Substitutions in a nanobody designed against a Nonomuraea Ig-like domain

The target was an Ig-like domain-containing protein from Nonomuraea.

Target sequence: MKSMRAALVVGAMGAVAMMGAPASASVTAFASASTPAASVTTSAAEALVATCSKGSYRLKVIVTYINTTFGHRFSRVHWTASGGPTTVKVSLVQDRGGLPDAEFLATVITGNSGSRAISATRPMAHRVFVKLAGRNGVTSCVGQSGVV

Starting nanobody, numbered sequentially along the chain: QVQLVESGGGLVQAGGSLRLSCAASGRTFSTYTYGWFRQAQGKEREFVATINRGSRRTYYTNSVKGRFTISRDDATNTVYLQMNSLKPEDTAIYYCAAIRYNVAHIGNWEEAMDYWGQGTQVTVSS

Here is the predicted structure of the unmutated complex.
Amino acid sequence: MKSMRAALVVGAMGAVAMMGAPASASVTAFASASTPAASVTTSAAEALVATCSKGSYRLKVIVTYINTTFGHRFSRVHWTASGGPTTVKVSLVQDRGGLPDAEFLATVITGNSGSRAISATRPMAHRVFVKLAGRNGVTSCVGQSGVV
Amino acid sequence: QVQLVESGGGLVQAGGSLRLSCAASGRTFSTYTYGWFRQAQGKEREFVATINRGSRRTYYTNSVKGRFTISRDDATNTVYLQMNSLKPEDTAIYYCAAIRYNVAHIGNWEEAMDYWGQGTQVTVSS
Repeated sequence: MKSMRAALVVGAMGAVAMMGAPASASVTAFASASTPAASVTTSAAEALVATCSKGSYRLKVIVTYINTTFGHRFSRVHWTASGGPTTVKVSLVQDRGGLPDAEFLATVITGNSGSRAISATRPMAHRVFVKLAGRNGVTSCVGQSGVV
Repeated sequence: QVQLVESGGGLVQAGGSLRLSCAASGRTFSTYTYGWFRQAQGKEREFVATINRGSRRTYYTNSVKGRFTISRDDATNTVYLQMNSLKPEDTAIYYCAAIRYNVAHIGNWEEAMDYWGQGTQVTVSS
């Protein structure tokens, strides 16, 4: 009658942690046309969503990923904003419990909407979230996603 | 885009059951994650439950786990909230909402949603 098991529990495979590609975060992940990712902007299976607002300034950032045996593979940033032209720093961050957070990818986006390819893979055991810091010349807001 | 219309609200005695429906317009029903939210008078709107697209993974706020069940029927473009063992504290306006991505548990479900219904009143008398 009442099912408490709404989600499949996938057996935990201790994924071999792939060394994150370069630790440098400021290299903008480019939207390479090398992968025919048909309609990837709206078809990704999983997402981290971060929002912030201040007055009429509204900002929403969606970072898409898939789960693999080697970890979370992040592939694209989507954004929308209203209330003026915007510049946003989007950071992918490891929450290390009692240790300082570790940013492992950052990209800066501009404009009121768009999509950008990124590339990062993190072990399933890493707690990962998205931070955003947006501004439109006169105001700013910050936000973060939940943790996966 | 999707338009959402809730129904099935009403007055029910404590301990009773009620099923809410959310009719979603458009042939893109299957591409959305849906959620139920509620707002009691004088309080902020709060997350109740979500059901992801495809995988149909569900998430619930703690106060409703074991009592409420979210489901979706992609053939009829309808989302349901089955509410059992209702308590007076479940009295609220219930809203259906949607976003076009599967989403892990997040800290602010309300700000993440793109589309909202108009709400349906549920009143649980003691």

Nothing was measured in the laboratory, and all structures and effects on binding are computed predictions.

1. With D114L in its CDR3 loop, the nanobody was expected to be a weaker binder than the starting design, which remained the incumbent. The substitution traded a negative charge for a hydrophobic side chain. Neither design could be placed reliably on the target, so no contact accounted for the difference.

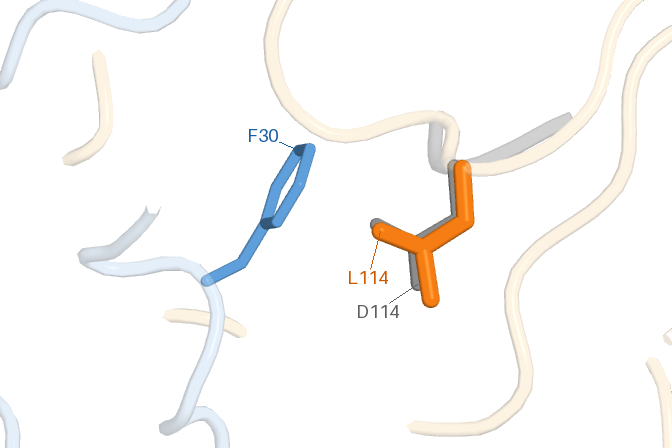
D114L near target F30, with the old binder overlaid on the new pose, the old side chain in gray, the new one in orange and target residues in blue. Each close-up shows one of several predicted models, with close polar atoms joined by dashes; some don't hold up in repeat predictions, and the text doesn't count them.

2. The CDR3 substitution Y101K also gave a variant expected to be a weaker binder, and it was discarded. A flexible, positively charged side chain replaced an aromatic ring, but the binding geometry was uncertain with either residue.

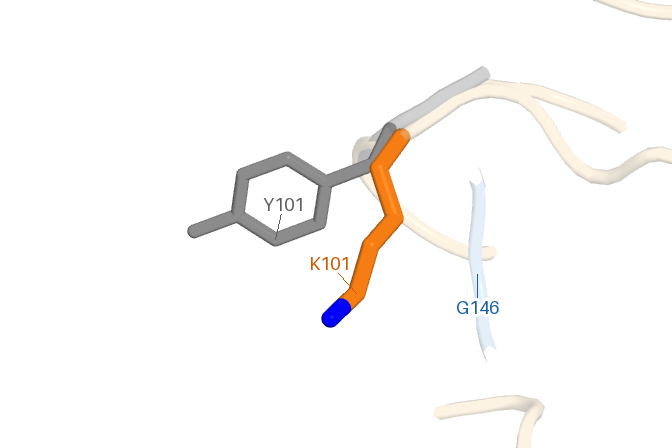
Y101K and target G146, with the old binder overlaid on the new pose.

3. I99R, near the start of CDR3, was expected to make the nanobody a weaker binder and was not kept. Arginine brought length and charge to a position that had held a compact hydrophobic residue. Without a dependable pose, the cause could not be traced.

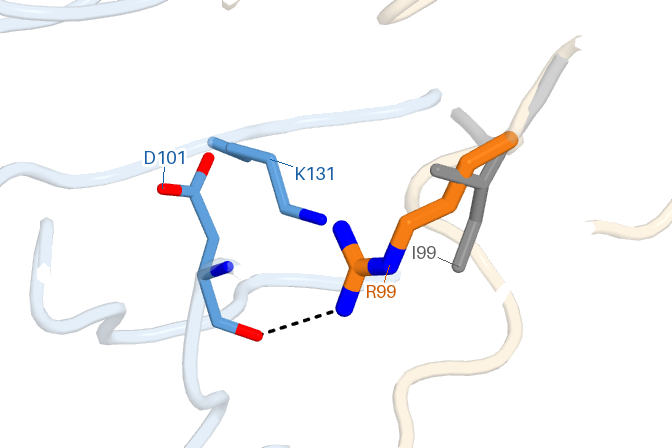
I99R with target D101 and K131, the old binder superimposed on the new pose.

4. For A112L in CDR3, the expectation was again a weaker binder. Leucine needs considerably more room than alanine, although the placement of both designs was too uncertain to show any crowding. A112 was retained.

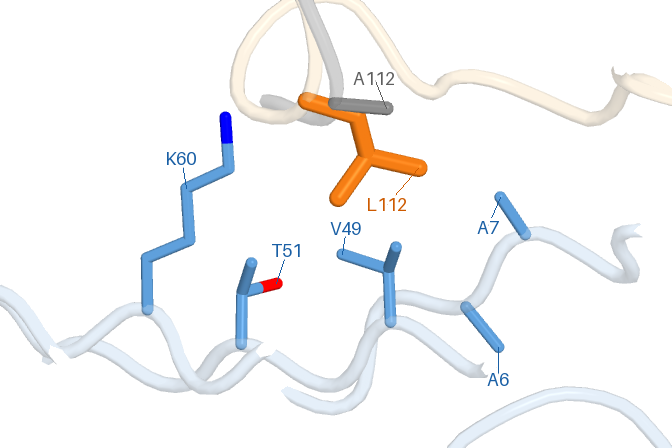
A112L with target A6, A7, V49, T51 and K60, the old binder overlaid on the new pose.

5. The E111Q variant was expected to bind about as well as the incumbent and did not replace it. Glutamine removed a CDR3 charge while preserving the size and hydrogen-bonding capacity of the side chain. The nanobody still lacked a well-defined position on the target.

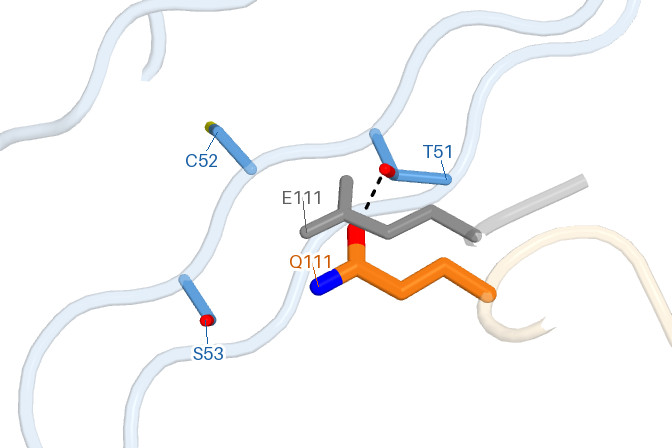
E111Q beside target T51, C52 and S53.

6. D114N was expected to yield a weaker binder and was set aside. Asparagine closely resembles aspartate in shape but is neutral, so the result suggested that the charge at this CDR3 position mattered. No reliable pose was available to confirm that.

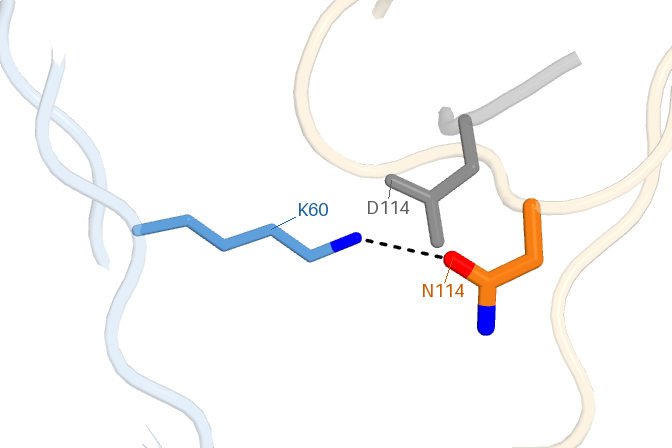
D114N beside target K60.

7. The variant carrying D114W was likewise expected to be a weaker binder, with its pose unresolved. Leucine, asparagine and tryptophan differ widely in size and polarity, yet all lack the negative charge of aspartate, whose loss was the simplest common explanation. The starting design remained the incumbent.

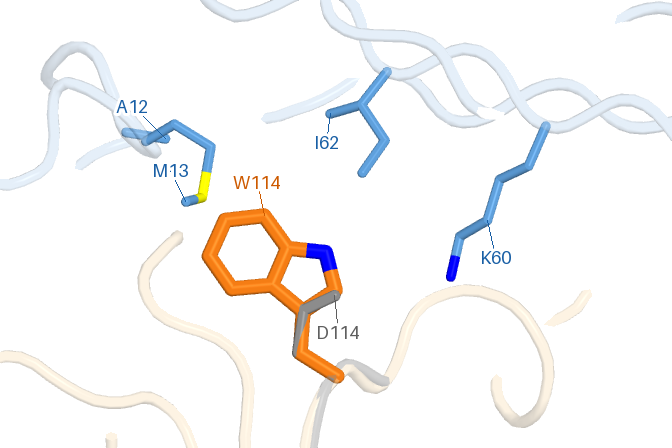
D114W with target A12, M13, K60 and I62, the old binder superimposed on the new pose.

8. H105T in CDR3 produced a variant expected to be a stronger binder, and it became the incumbent. Whereas the histidine design had no settled position, the model now placed the nanobody with confidence, with T105 resting against target G146 and V148. Glycine has no side chain and leaves its backbone exposed, so a smaller binder residue may have let the loop approach this stretch more closely.

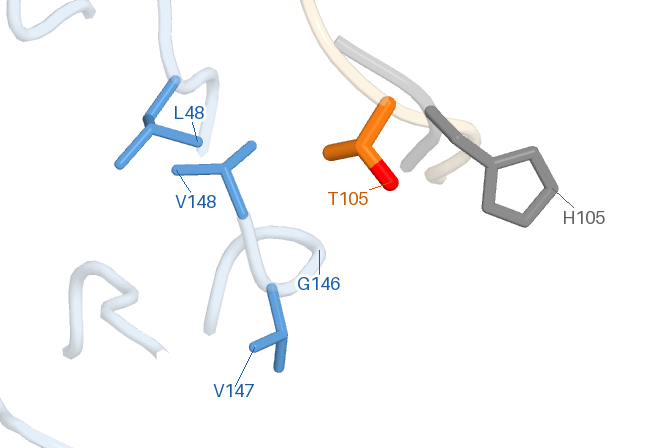
H105T with target L48, G146, V147 and V148.

9. With T105S at the same position, the nanobody was expected to be a stronger binder still, and the substitution was carried forward. The pose shifted. S105 kept the contact with target G146 and gave up that with V148, while forming a hydrogen bond to the backbone of V147 and a main-chain hydrogen bond with V49. Binder I106 also came to lie against V49. Serine retains the hydroxyl of threonine without its methyl group, which plausibly allowed CDR3 to sit close enough to pair with the target strand.

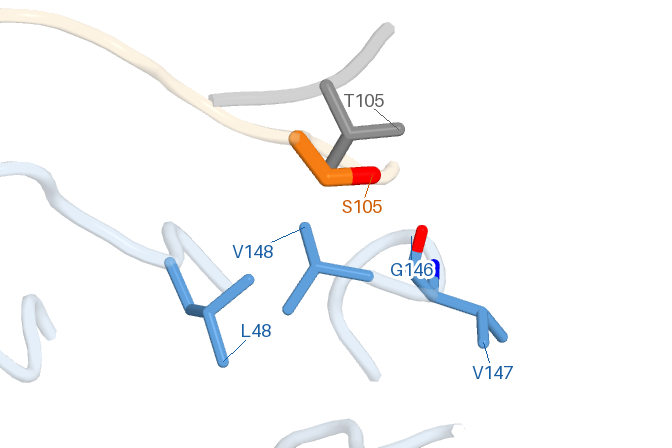
T105S with target L48, G146, V147 and V148.

10. N102D in CDR3 left the expected binding essentially unchanged, and the incumbent kept N102. Both residues formed a main-chain hydrogen bond with target A47, and aspartate additionally touched E46. A bond between backbones does not directly involve the side chain, which probably explained the tolerance. The added contact, between like-charged residues, brought no evident benefit.

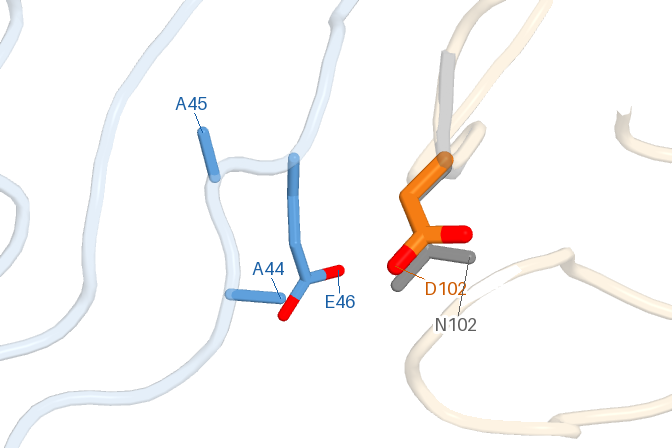
N102D beside target A44, A45 and E46.

11. Y101M was expected to result in a weaker binder and was rejected. In the incumbent, this CDR3 tyrosine lay across target A47, I62, T64 and H78. Methionine retained A47 and I62 but lost T64 and H78, and the pose moved. A broad, rigid ring appeared to cover this partly hydrophobic, partly polar patch better than a narrow, flexible chain, consistent with the earlier result for lysine.

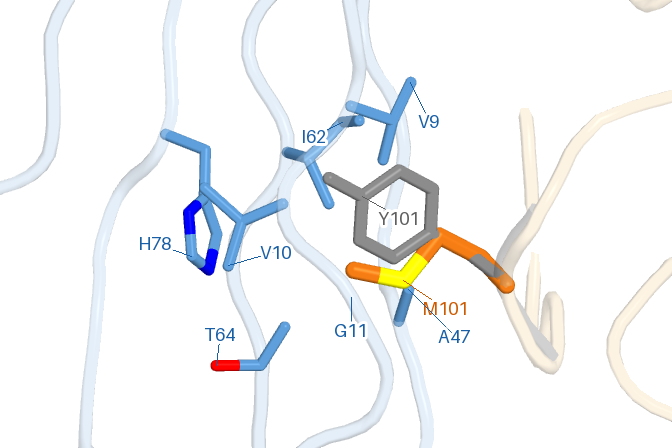
Y101M with target V9, V10, G11, A47, I62, T64 and H78, the old binder overlaid on the new pose.

12. The CDR3 variant I106F was expected to be a weaker binder, so the incumbent stood. Isoleucine had rested on target V49, whereas phenylalanine only grazed G146. The losses extended further: the salt bridge from binder R57 to target E46 disappeared, as did the contacts of binder Y101 with target H78 and binder A104 with E46. The ring was probably too bulky for this position and disturbed the seating of the loop.

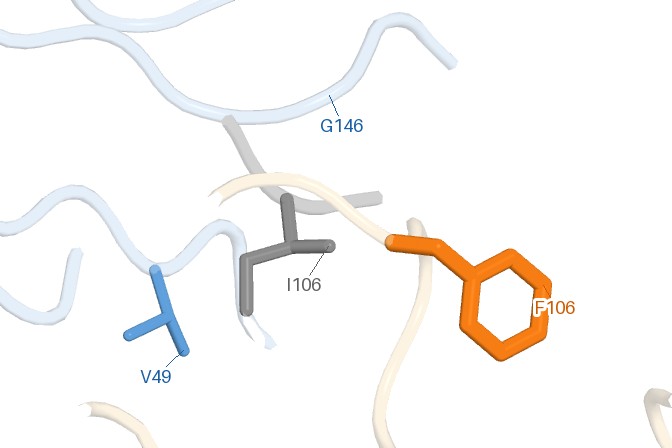
I106F with target V49 and G146.

13. R53M, in CDR2, was expected to make a stronger binder and was adopted. Neither arginine nor methionine held a persistent contact with the target, so the contacts did not explain the gain. An indirect effect of removing the charge, perhaps on loop conformation, was possible.

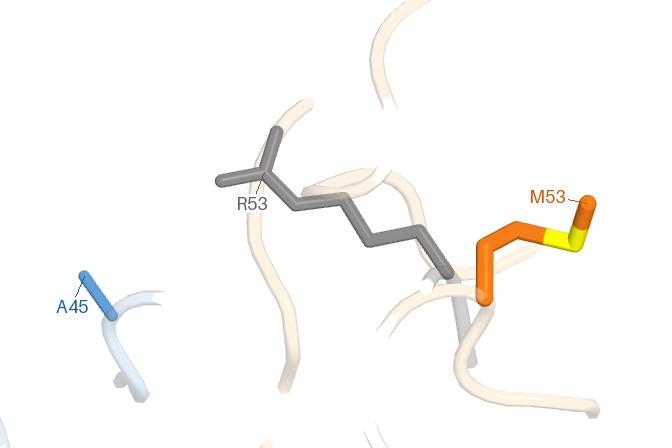
R53M near target A45.

14. With S30I in CDR1, the variant was expected to be neither a stronger nor a weaker binder, and S30 was kept. Neither residue engaged the target consistently, so the added hydrophobic surface apparently had nothing to bury itself against.

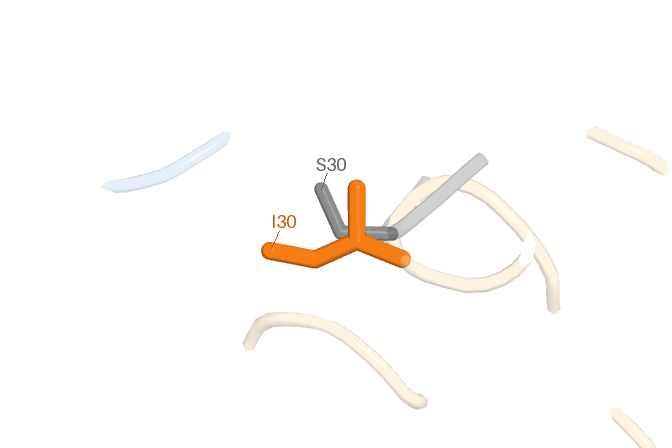
S30I, with no target residue close enough to be drawn.

15. G107R in CDR3 gave the next variant, which was expected to be a stronger binder and took over as the incumbent. Glycine had only brushed target V49, Q144, S145 and G146, whereas arginine settled against Q144 and S145. Its long side chain likely supplied contact area that glycine could not, on a polar surface compatible with a charged group. No salt bridge was seen.

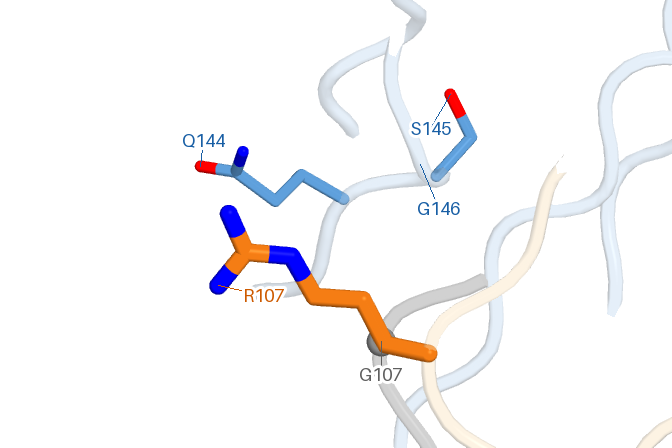
G107R with target Q144, S145 and G146.

16. For I106T in CDR3, a stronger binder was expected, and the variant became the incumbent. Threonine preserved the packing of isoleucine against target V49 and added a hydrogen bond to that residue's backbone. Binder A112 also gained contact with V49. The contact of binder A104 with target E46 and the main-chain bond of binder S105 with V49, both seen in earlier models, reappeared. Threonine is branched like isoleucine but smaller and carries a hydroxyl, which seemed to suit a site offering both a hydrophobic side chain and accessible backbone.

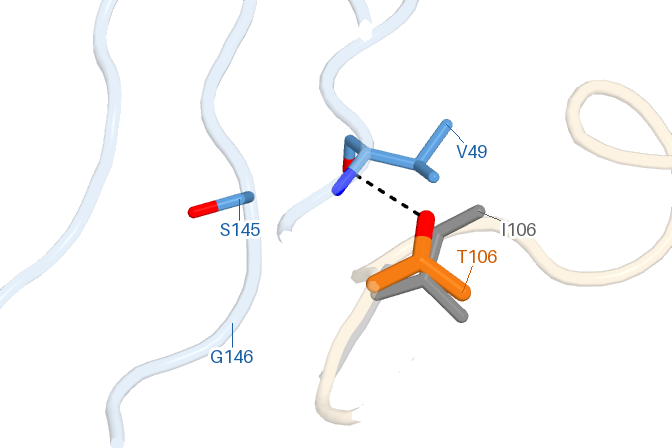
I106T with target V49, S145 and G146.

The best design overall carried R53M, H105S, I106T and G107R. It was expected to be a far stronger binder than the starting nanobody, and its interface was modelled with confidence.

Final sequence: QVQLVESGGGLVQAGGSLRLSCAASGRTFSTYTYGWFRQAQGKEREFVATINMGSRRTYYTNSVKGRFTISRDDATNTVYLQMNSLKPEDTAIYYCAAIRYNVASTRNWEEAMDYWGQGTQVTVSS

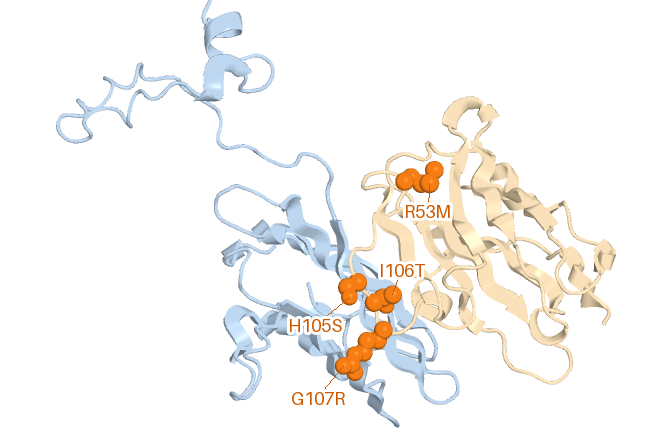
The final complex, with the target in pale blue, the binder in pale orange and the side chains that differ from the start as orange spheres.

The predictions favored a CDR3 that ran along the target strand from E46 to V49 and also reached Q144 to V147. Main-chain hydrogen bonds joined binder N102 and A104 to target A47, and binder S105 to target V49, while binder V103, T106 and A112 clustered around V49. Small hydroxyl-bearing residues, serine at 105 and threonine at 106, suited this close approach to the target backbone. Larger side chains flanked them, with the ring of binder Y101 covering target A47, I62, T64 and H78, and the long, polar R107 lying against target Q144 and S145.

Polar contacts completed the modelled interface. Binder R57, which was never varied, formed a salt bridge with target E46, and binder D114 formed one with target K60, offering a plausible reason to keep an acid at 114. Binder E111 hydrogen-bonded to target T51 and S53, although glutamine had been tolerated there before a pose emerged. Methionine was preferred to arginine at binder position 53 for reasons the contacts did not reveal.

The predictions disfavored rings at binder positions 105 and 106, replacement of the ring at 101 with a flexible chain, and neutral residues at 114. Arginine at 99 and leucine at 112 also appeared best avoided, though these, like the substitutions at 114, were tested only while the pose was uncertain.